Side-chain requirements of a nanobody directed at precorrin-8X methylmutase

A surface that mixes charged side chains, nonpolar patches and exposed backbone poses a difficult chemical problem, because a binder must cover the nonpolar groups while replacing the hydrogen bonds that the polar groups make with water. The site examined here, on precorrin-8X methylmutase from Eubacteriales, was of this kind. All structures, and all judgments of whether an edit strengthened, weakened or maintained binding, were computed rather than measured.

The target sequence was: MRQHTLPADIERTSMQIISEELSQQKIELAPENAAVVRRVIHTTADFEYAHTLRFTQNAVQYGVDSLKRGNTIVTDTNMALAGISKPSLAALDATAQCFMADPQVAATAKRQGTTRAVASMQYAAQVCPNAIFAVGNAPTALLALCDLLEQNVLRPALVIAVPVGFVNVVESKEKVFSACLARNIPCIAAMGRKGGSTVAAAICNALLYTATGRLDPAARGWQG

The starting nanobody sequence was: DVQLVESGGGLVQAGGSLRLSCAASGFTISSYGMYWGRQAPGKGREWVSGIQTGSNNTLYASSVKGRFTISRDNAKNTLYLQMNNLKPEDTALYYCAKTHEKYSNVIYWGQGTQVTVSS

In silico complex, binder last:
């Protein structure tokens, strides 16, 4: 058993193991998406994501460029928000927010007879319509984003559509991916039932680490 | 069935040029991400160049940028790699590749064509 106690050593070893297993399975990744795919596999220990993650044209680069300009990431859960690298955000003068606990969002949800997830996306469309939206839990948040896109009141820099679950999850991801594609909005989706707040955060962190370039020596020397 | 057939390899002197071709069948190349990769003796496969789905946006590894040009002819369903100013370090088996599905990130490779650059 190898003993790896420092966080950087554990991550480097994990990425090496992932590269070896991808090679053994004869899976080679599109180079423009590899950093995102590897980090999702690193977080989940699930190689199925190599096959189920879908990327619109240049989605990763659009996300990276947006973060370099200091954009906001809006998450649908506080769990995803908590998982996003705060030092990387600070280095880029970028921010991350989750509106689920906002009193105005709670009031709006009650008044309209809808969920906080829906109301938080509507609120985000008002205050940061060009944000990166990272949805790791609520298919209803994805459906709300679809409606906002169709009304032309929202134009995200990127939509990350990775909710997990059995009810409406598969359908909402397919719908939002199609809506983004039709409108030339960058989108990353995890097709199927798998996803989660940790996957949403992992994707955000892959974009942030790419944008900062200096925070991950392995990312500079990675050849996998 | 899906096939990728590379050709155009051979022996060339340093400083010379070659044009590799990849004839595709069973799918429409304009609908997929298409790539060139190479494997030198005793080394792992590395990507060389790519052209993204539905666009003419091109990508190059730093070792070949400015010397190699990727292109495609949609009417002939063929991908090309123009290789100029070849160096002995470019000696490798060159592979054509496509993404498995539209918007997928898993790449599938062809059989390869040998390029040998003599000093």
């Amino acid at each position: 058993m190898r003993q790896h106690t420092l966080p950087a050593d554990i991550e480097r070893t994990s990425m090496q193991i992932i590269s070896e297993e991808l090679s053994q399975q004869k899976i080679e990744l599109a180079p423009e998406n590899a950093a995102v795919v590897r980090r999702v596999i690193h977080t989940t220990a699930d190689f199925e994501y190599a096959h189920t993650l879908r990327f619109t044209q240049n989605a990763v680069q659009y996300g990276v460029d947006s973060l370099k300009r200091g954009n906001t990431i809006v998450t649908d859960t506080n769990m995803a928000l908590a998982g996003i690298s705060k030092p990387s955000l600070a280095a880029l003068d970028a921010t991350a927010q989750c509106f689920m606990a906002d009193p105005q969002v709670a009031a709006t949800a009650k008044r309209q007879g809808t969920t906080r997830a829906v109301a938080s996306m509507q609120y985000a469309a008002q205050v940061c319509p060009n944000a990166i939206f990272a949805v790791g839990n609520a298919p209803t948040a994805l459906l709300a984003l679809c409606d906002l896109l169709e009304q032309n009141v929202l134009r995200p820099a990127l939509v990350i559509a990775v909710p997990v679950g059995f009810v409406n999850v598969v359908e909402s991801k397919e719908k939002v991916f199609s809506a983004c594609l039709a409108r030339n909005i960058p989108c990353i989706a995890a097709m199927g039932r798998k996803g989660g707040s940790t996957v949403a955060a992992a994707i955000c962190n892959a974009l942030l680490y790419t944008a900062t370039g200096r925070l991950d020596p392995a990312a500079r020397g990675w050849q996998g | 069935d899906v096939q990728l057939v590379e050709s155009g390899g051979g022996l060339v002197q340093a400083g010379g040029s070659l044009r590799l071709s990849c004839a595709a069948s069973g799918f429409t190349i304009s609908s997929y991400g298409m790539y060139w990769g190479r494997q030198a003796p005793g080394k792992g496969r590395e990507w060389v160049s790519g052209i993204q789905t539905g666009s003419n946006n091109t990508l190059y590894a730093s070792s070949v940028k400015g010397r190699f040009t990727i292109s495609r002819d949609n009417a002939k369903n063929t991908l090309y790699l123009q290789m100029n100013n070849l160096k002995p370090e470019d000696t490798a088996l060159y592979y054509c590749a496509k993404t498995h599905e539209k918007y997928s990130n898993v790449i599938y490779w062809g059989q390869g064509t040998q390029v040998t650059v003599s000093s």

Residues were numbered sequentially along each chain, without an antibody numbering scheme. Each mutant was compared with the parent sequence, meaning the best design up to that point.

1. The first mutant carried glutamine in place of Tyr35, a CDR1 residue that lay against target Ala30, Pro31 and Glu32 and hydrogen-bonded to the glutamate. The edit was predicted to be severely damaging, and no reliable complex was obtained. Glutamine can also donate a hydrogen bond, but it probably could not replace the ring's broad packing surface.

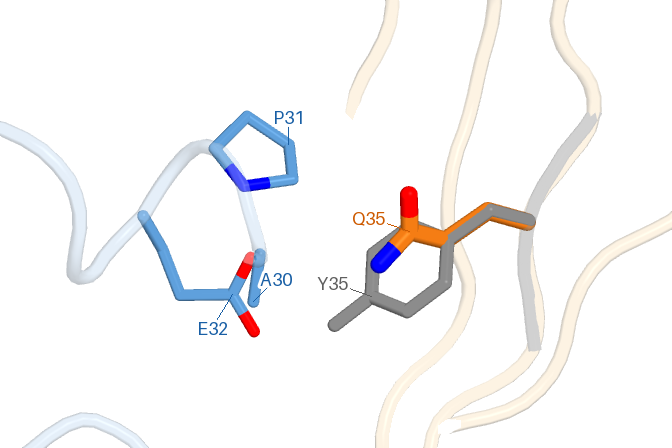
Glutamine (orange) in place of binder Tyr35 (gray), overlaid on the parent pose, with target Ala30, Pro31 and Glu32 in blue. Each close-up shows one of several predicted models, with close polar atoms joined by dashes; a bond that most other predictions lack is treated as absent in the text.

2. Histidine was introduced in place of Val106 in CDR3, where the valine rested against target His51. This was predicted to be damaging. The mutant could not be positioned with confidence, possibly because a larger, more polar ring fitted poorly into the valine's space.

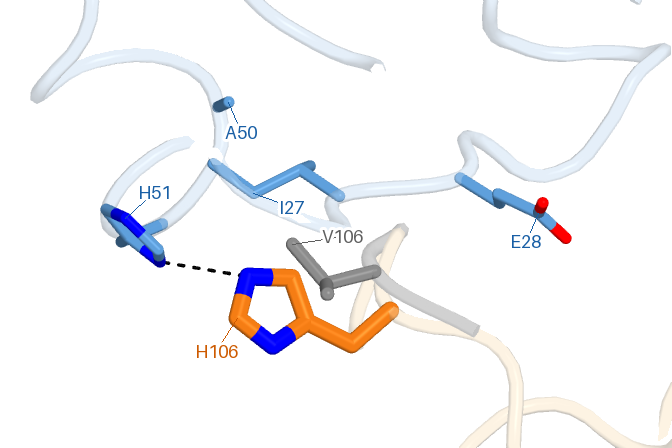
Histidine in place of binder Val106, with target Ile27, Glu28, Ala50 and His51.

3. Leucine was placed in CDR3 in place of Ile107, which shared a backbone hydrogen bond with target Glu28 and contacted target Leu29 and Ala30. The edit was predicted to be highly advantageous and was carried forward. Leucine kept those interactions and also packed against Glu28, while binder Asn105 gained a hydrogen bond to the backbone of target Leu53. Moving the side-chain branch one carbon outward may have let the loop settle more closely.

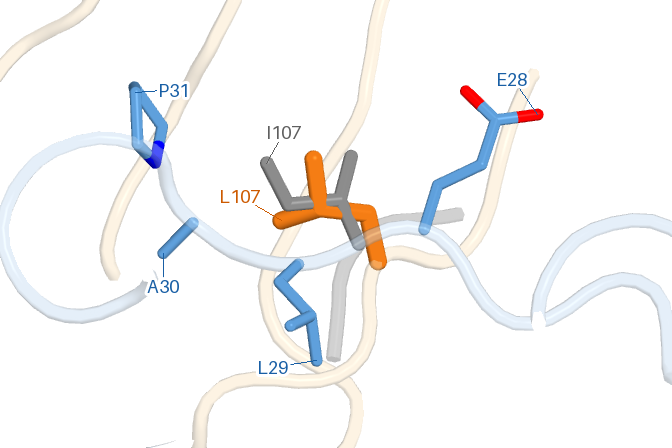
Leucine in place of binder Ile107, with target Glu28, Leu29, Ala30 and Pro31.

4. This mutant had methionine in place of Asn57, a CDR2 residue that only grazed target Asn58. A damaging effect was predicted. Methionine made marginal contact with target Gln61, and binder Thr53 met target Gln57, but binder Ser104 lost its contact with target Arg54, as did binder Val106 with target Ala50 and His51. The nanobody seemed to have shifted at the expense of CDR3.

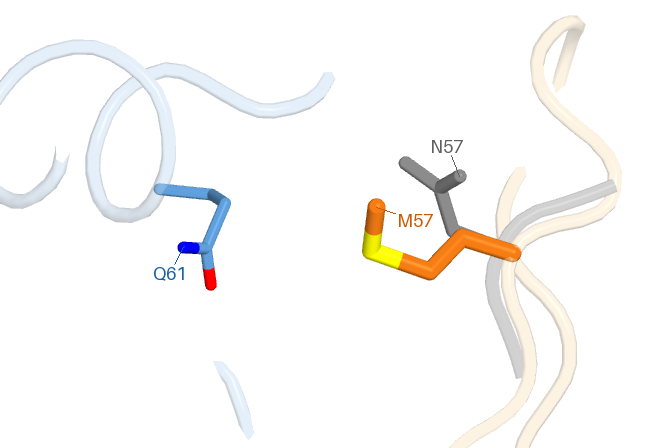
Methionine in place of binder Asn57, near target Gln61, with the parent overlaid on the mutant pose.

5. Histidine was tested in place of Gln52, which lay in CDR2 against target Asn58. The edit was predicted to be strongly damaging and left the binding arrangement uncertain. A rigid ring may have been hard to accommodate beside this target loop.

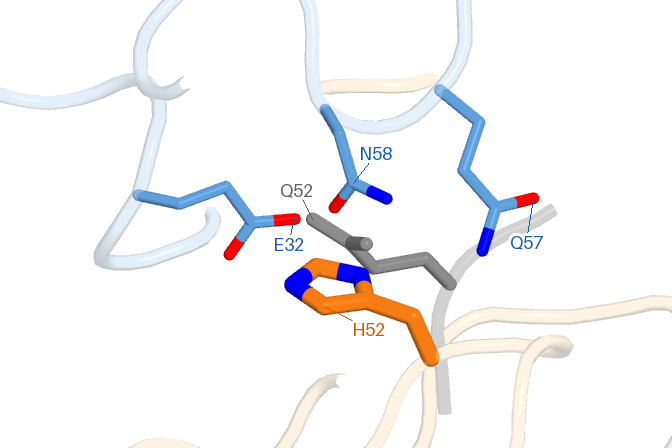
Histidine in place of binder Gln52, with target Glu32, Gln57 and Asn58.

6. Alanine in place of Gln52 shortened the same side chain beside target Asn58. It was predicted to be damaging. Alanine only brushed target Gln57, and binder Leu107 no longer packed against target Glu28. A methyl group presumably offered little to these polar surroundings.

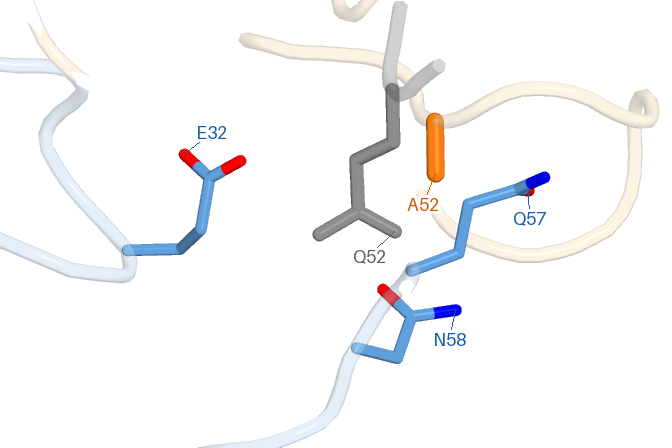
Alanine in place of binder Gln52, with target Glu32, Gln57 and Asn58.

7. The next mutant bore phenylalanine in place of Asn105 in CDR3. On the target, the asparagine had paired backbone to backbone with Ala30, hydrogen-bonded to Asn33 and the Leu53 backbone, and touched Val37 and Phe55. The predicted effect was severely damaging, and no dependable pose emerged. A bulky ring with no hydrogen-bonding groups probably suited neither the size nor the polarity of this niche.

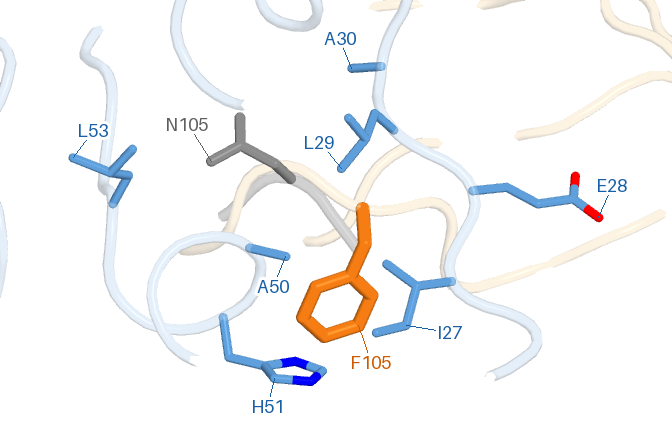
Phenylalanine in place of binder Asn105, with target Ile27 to Ala30, Ala50, His51 and Leu53.

8. Arginine was put in place of Ser104, a CDR3 residue in contact with target Arg54. This was predicted to be very damaging. The complex could not be modelled reliably, but crowding was a plausible cause, perhaps compounded by repulsion between the arginines.

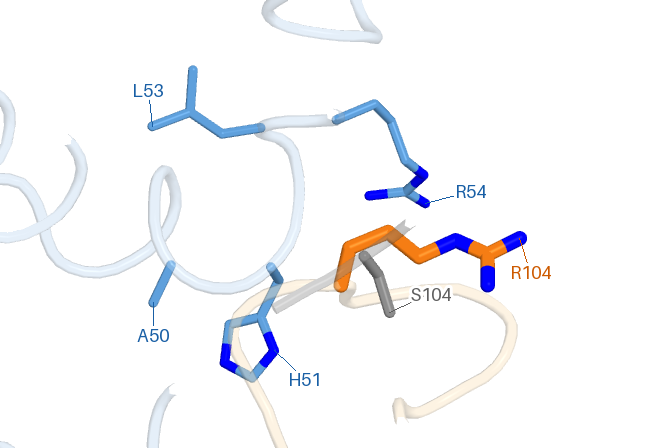
Arginine in place of binder Ser104, overlaid on the parent pose, with target Ala50, His51, Leu53 and Arg54.

9. Lysine in place of Ser55 altered a CDR2 residue that lightly touched target Gln57. The edit was predicted to be strongly damaging, with no well-defined complex. So faint an original contact did not explain so large an effect.

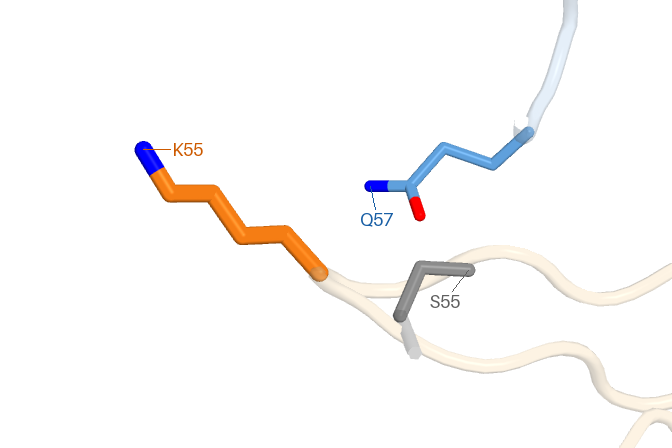
Lysine in place of binder Ser55, overlaid on the parent pose, with target Gln57.

10. Tryptophan was examined in place of Ser104, the serine lying against target Arg54. It was predicted to be severely damaging, and the nanobody's placement was unresolved. Since a neutral side chain fared as poorly as arginine, bulk was the likelier shared cause.

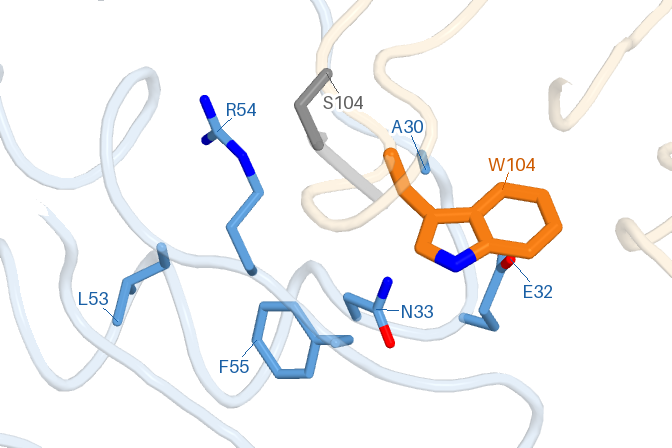
Tryptophan in place of binder Ser104, overlaid on the parent pose, with target Ala30, Glu32, Asn33 and Leu53 to Phe55.

11. This mutant contained alanine in place of Gly33, a CDR1 residue with no persistent target contact. Predicted to be advantageous, the edit joined Leu107 in the parent sequence. Alanine made no lasting contact either, so the interface gave no explanation, although it may have restrained the backbone more than glycine did.

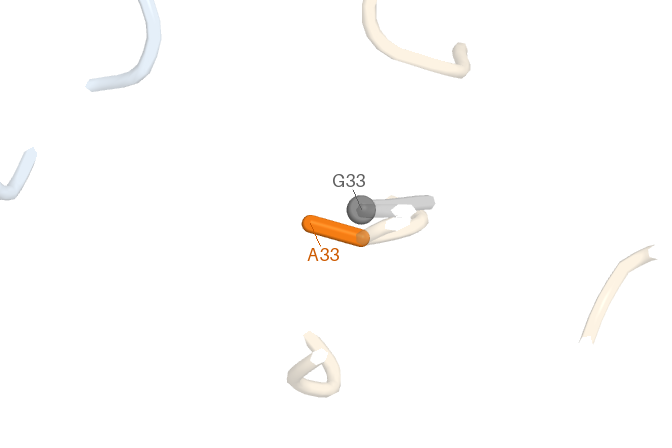
Alanine in place of binder Gly33, with no target residue near enough to be drawn.

12. Phenylalanine was introduced in place of Ile29, another CDR1 residue without a consistent partner on the target. The edit was predicted to be advantageous and was retained. The ring did not engage the target steadily, but binder Thr53 gained a hydrogen bond to target Gln57. Better packing within the nanobody might have adjusted the neighbouring loop.

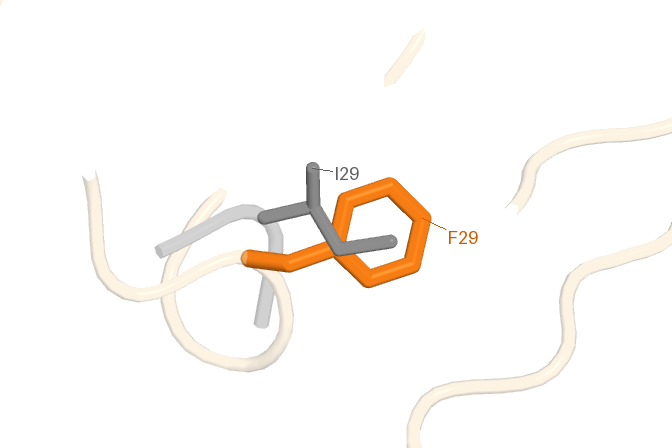
Phenylalanine in place of binder Ile29, with no target residue close enough to appear.

13. Serine in place of Thr53 removed a methyl group from the CDR2 residue that hydrogen-bonded to target Gln57. A strongly damaging effect was predicted, and no trustworthy pose was found. Because the hydroxyl remained, the methyl group may have served to orient it or to support the loop.

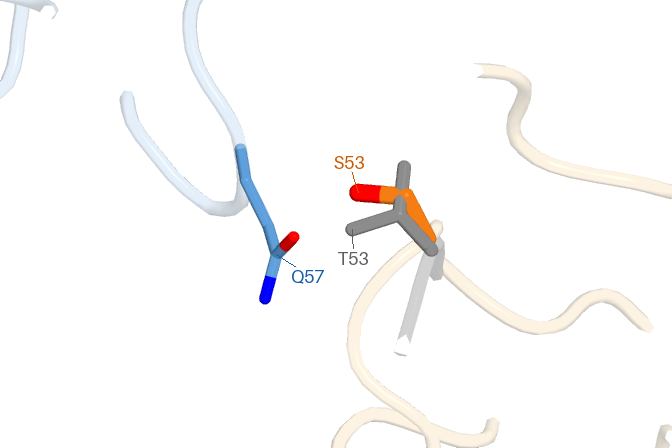
Serine in place of binder Thr53, overlaid on the parent pose, with target Gln57.

14. Serine was tested in place of Gln52, which in this parent sequence hydrogen-bonded to target Glu32 and lay against target Gln57. The edit was predicted to be tolerated, with essentially no change, and was not carried forward. Serine kept the Gln57 contact without the Glu32 bond, suggesting that this bond was dispensable. A small polar group may have suited the position better than alanine or histidine, although those were tested in an earlier parent sequence.

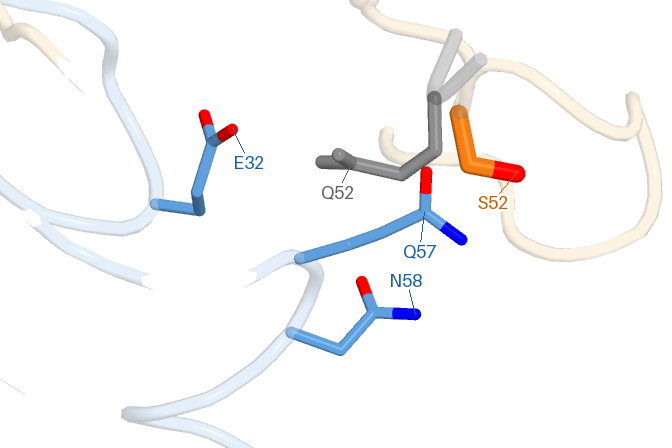
Serine in place of binder Gln52, with target Glu32, Gln57 and Asn58.

The best design combined leucine in place of Ile107, alanine in place of Gly33 and phenylalanine in place of Ile29. Together these edits were predicted to be highly advantageous relative to the start, and the interface was modelled with confidence.

Its sequence was: DVQLVESGGGLVQAGGSLRLSCAASGFTFSSYAMYWGRQAPGKGREWVSGIQTGSNNTLYASSVKGRFTISRDNAKNTLYLQMNNLKPEDTALYYCAKTHEKYSNVLYWGQGTQVTVSS

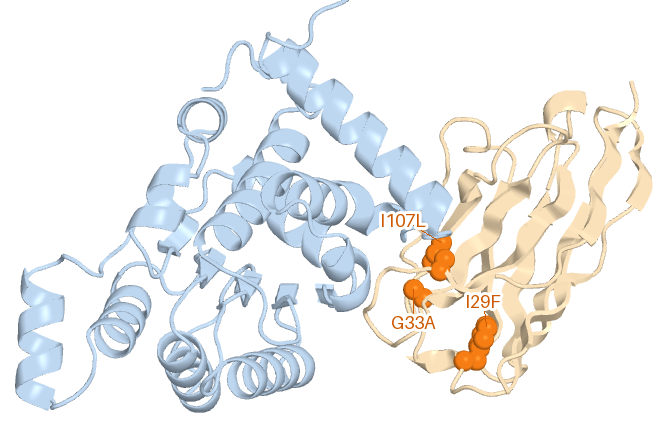
The whole final complex, with the target in pale blue, the binder in pale orange and the side chains that differ from the start as orange spheres.

Overall, the predictions favored a CDR3 that paired with the target's backbone, through binder Tyr103, Asn105 and Leu107 opposite target Phe55, Ala30 and Glu28, respectively. Within this loop they favored a small residue at 104, a compact polar amide at 105, a small nonpolar side chain at 106 and leucine over isoleucine at 107. Salt bridges from binder Arg45 to target Glu28 and from binder Glu101 to target Arg54 accompanied packing by binder Trp47, Leu59 and Trp109, although these positions, like Tyr103, were never varied.

Elsewhere on the binder, the predictions favored an aromatic tyrosine at 35, threonine at 53 and serine at 55 facing target Gln57, and glutamine or serine at 52. Ala33 and Phe29 were preferred despite making no steady target contact. The predictions argued against bulky replacements at binder positions 104 to 106, histidine or alanine at 52, lysine at 55 and methionine at 57, and against removing the ring of Tyr35 or the methyl group of Thr53.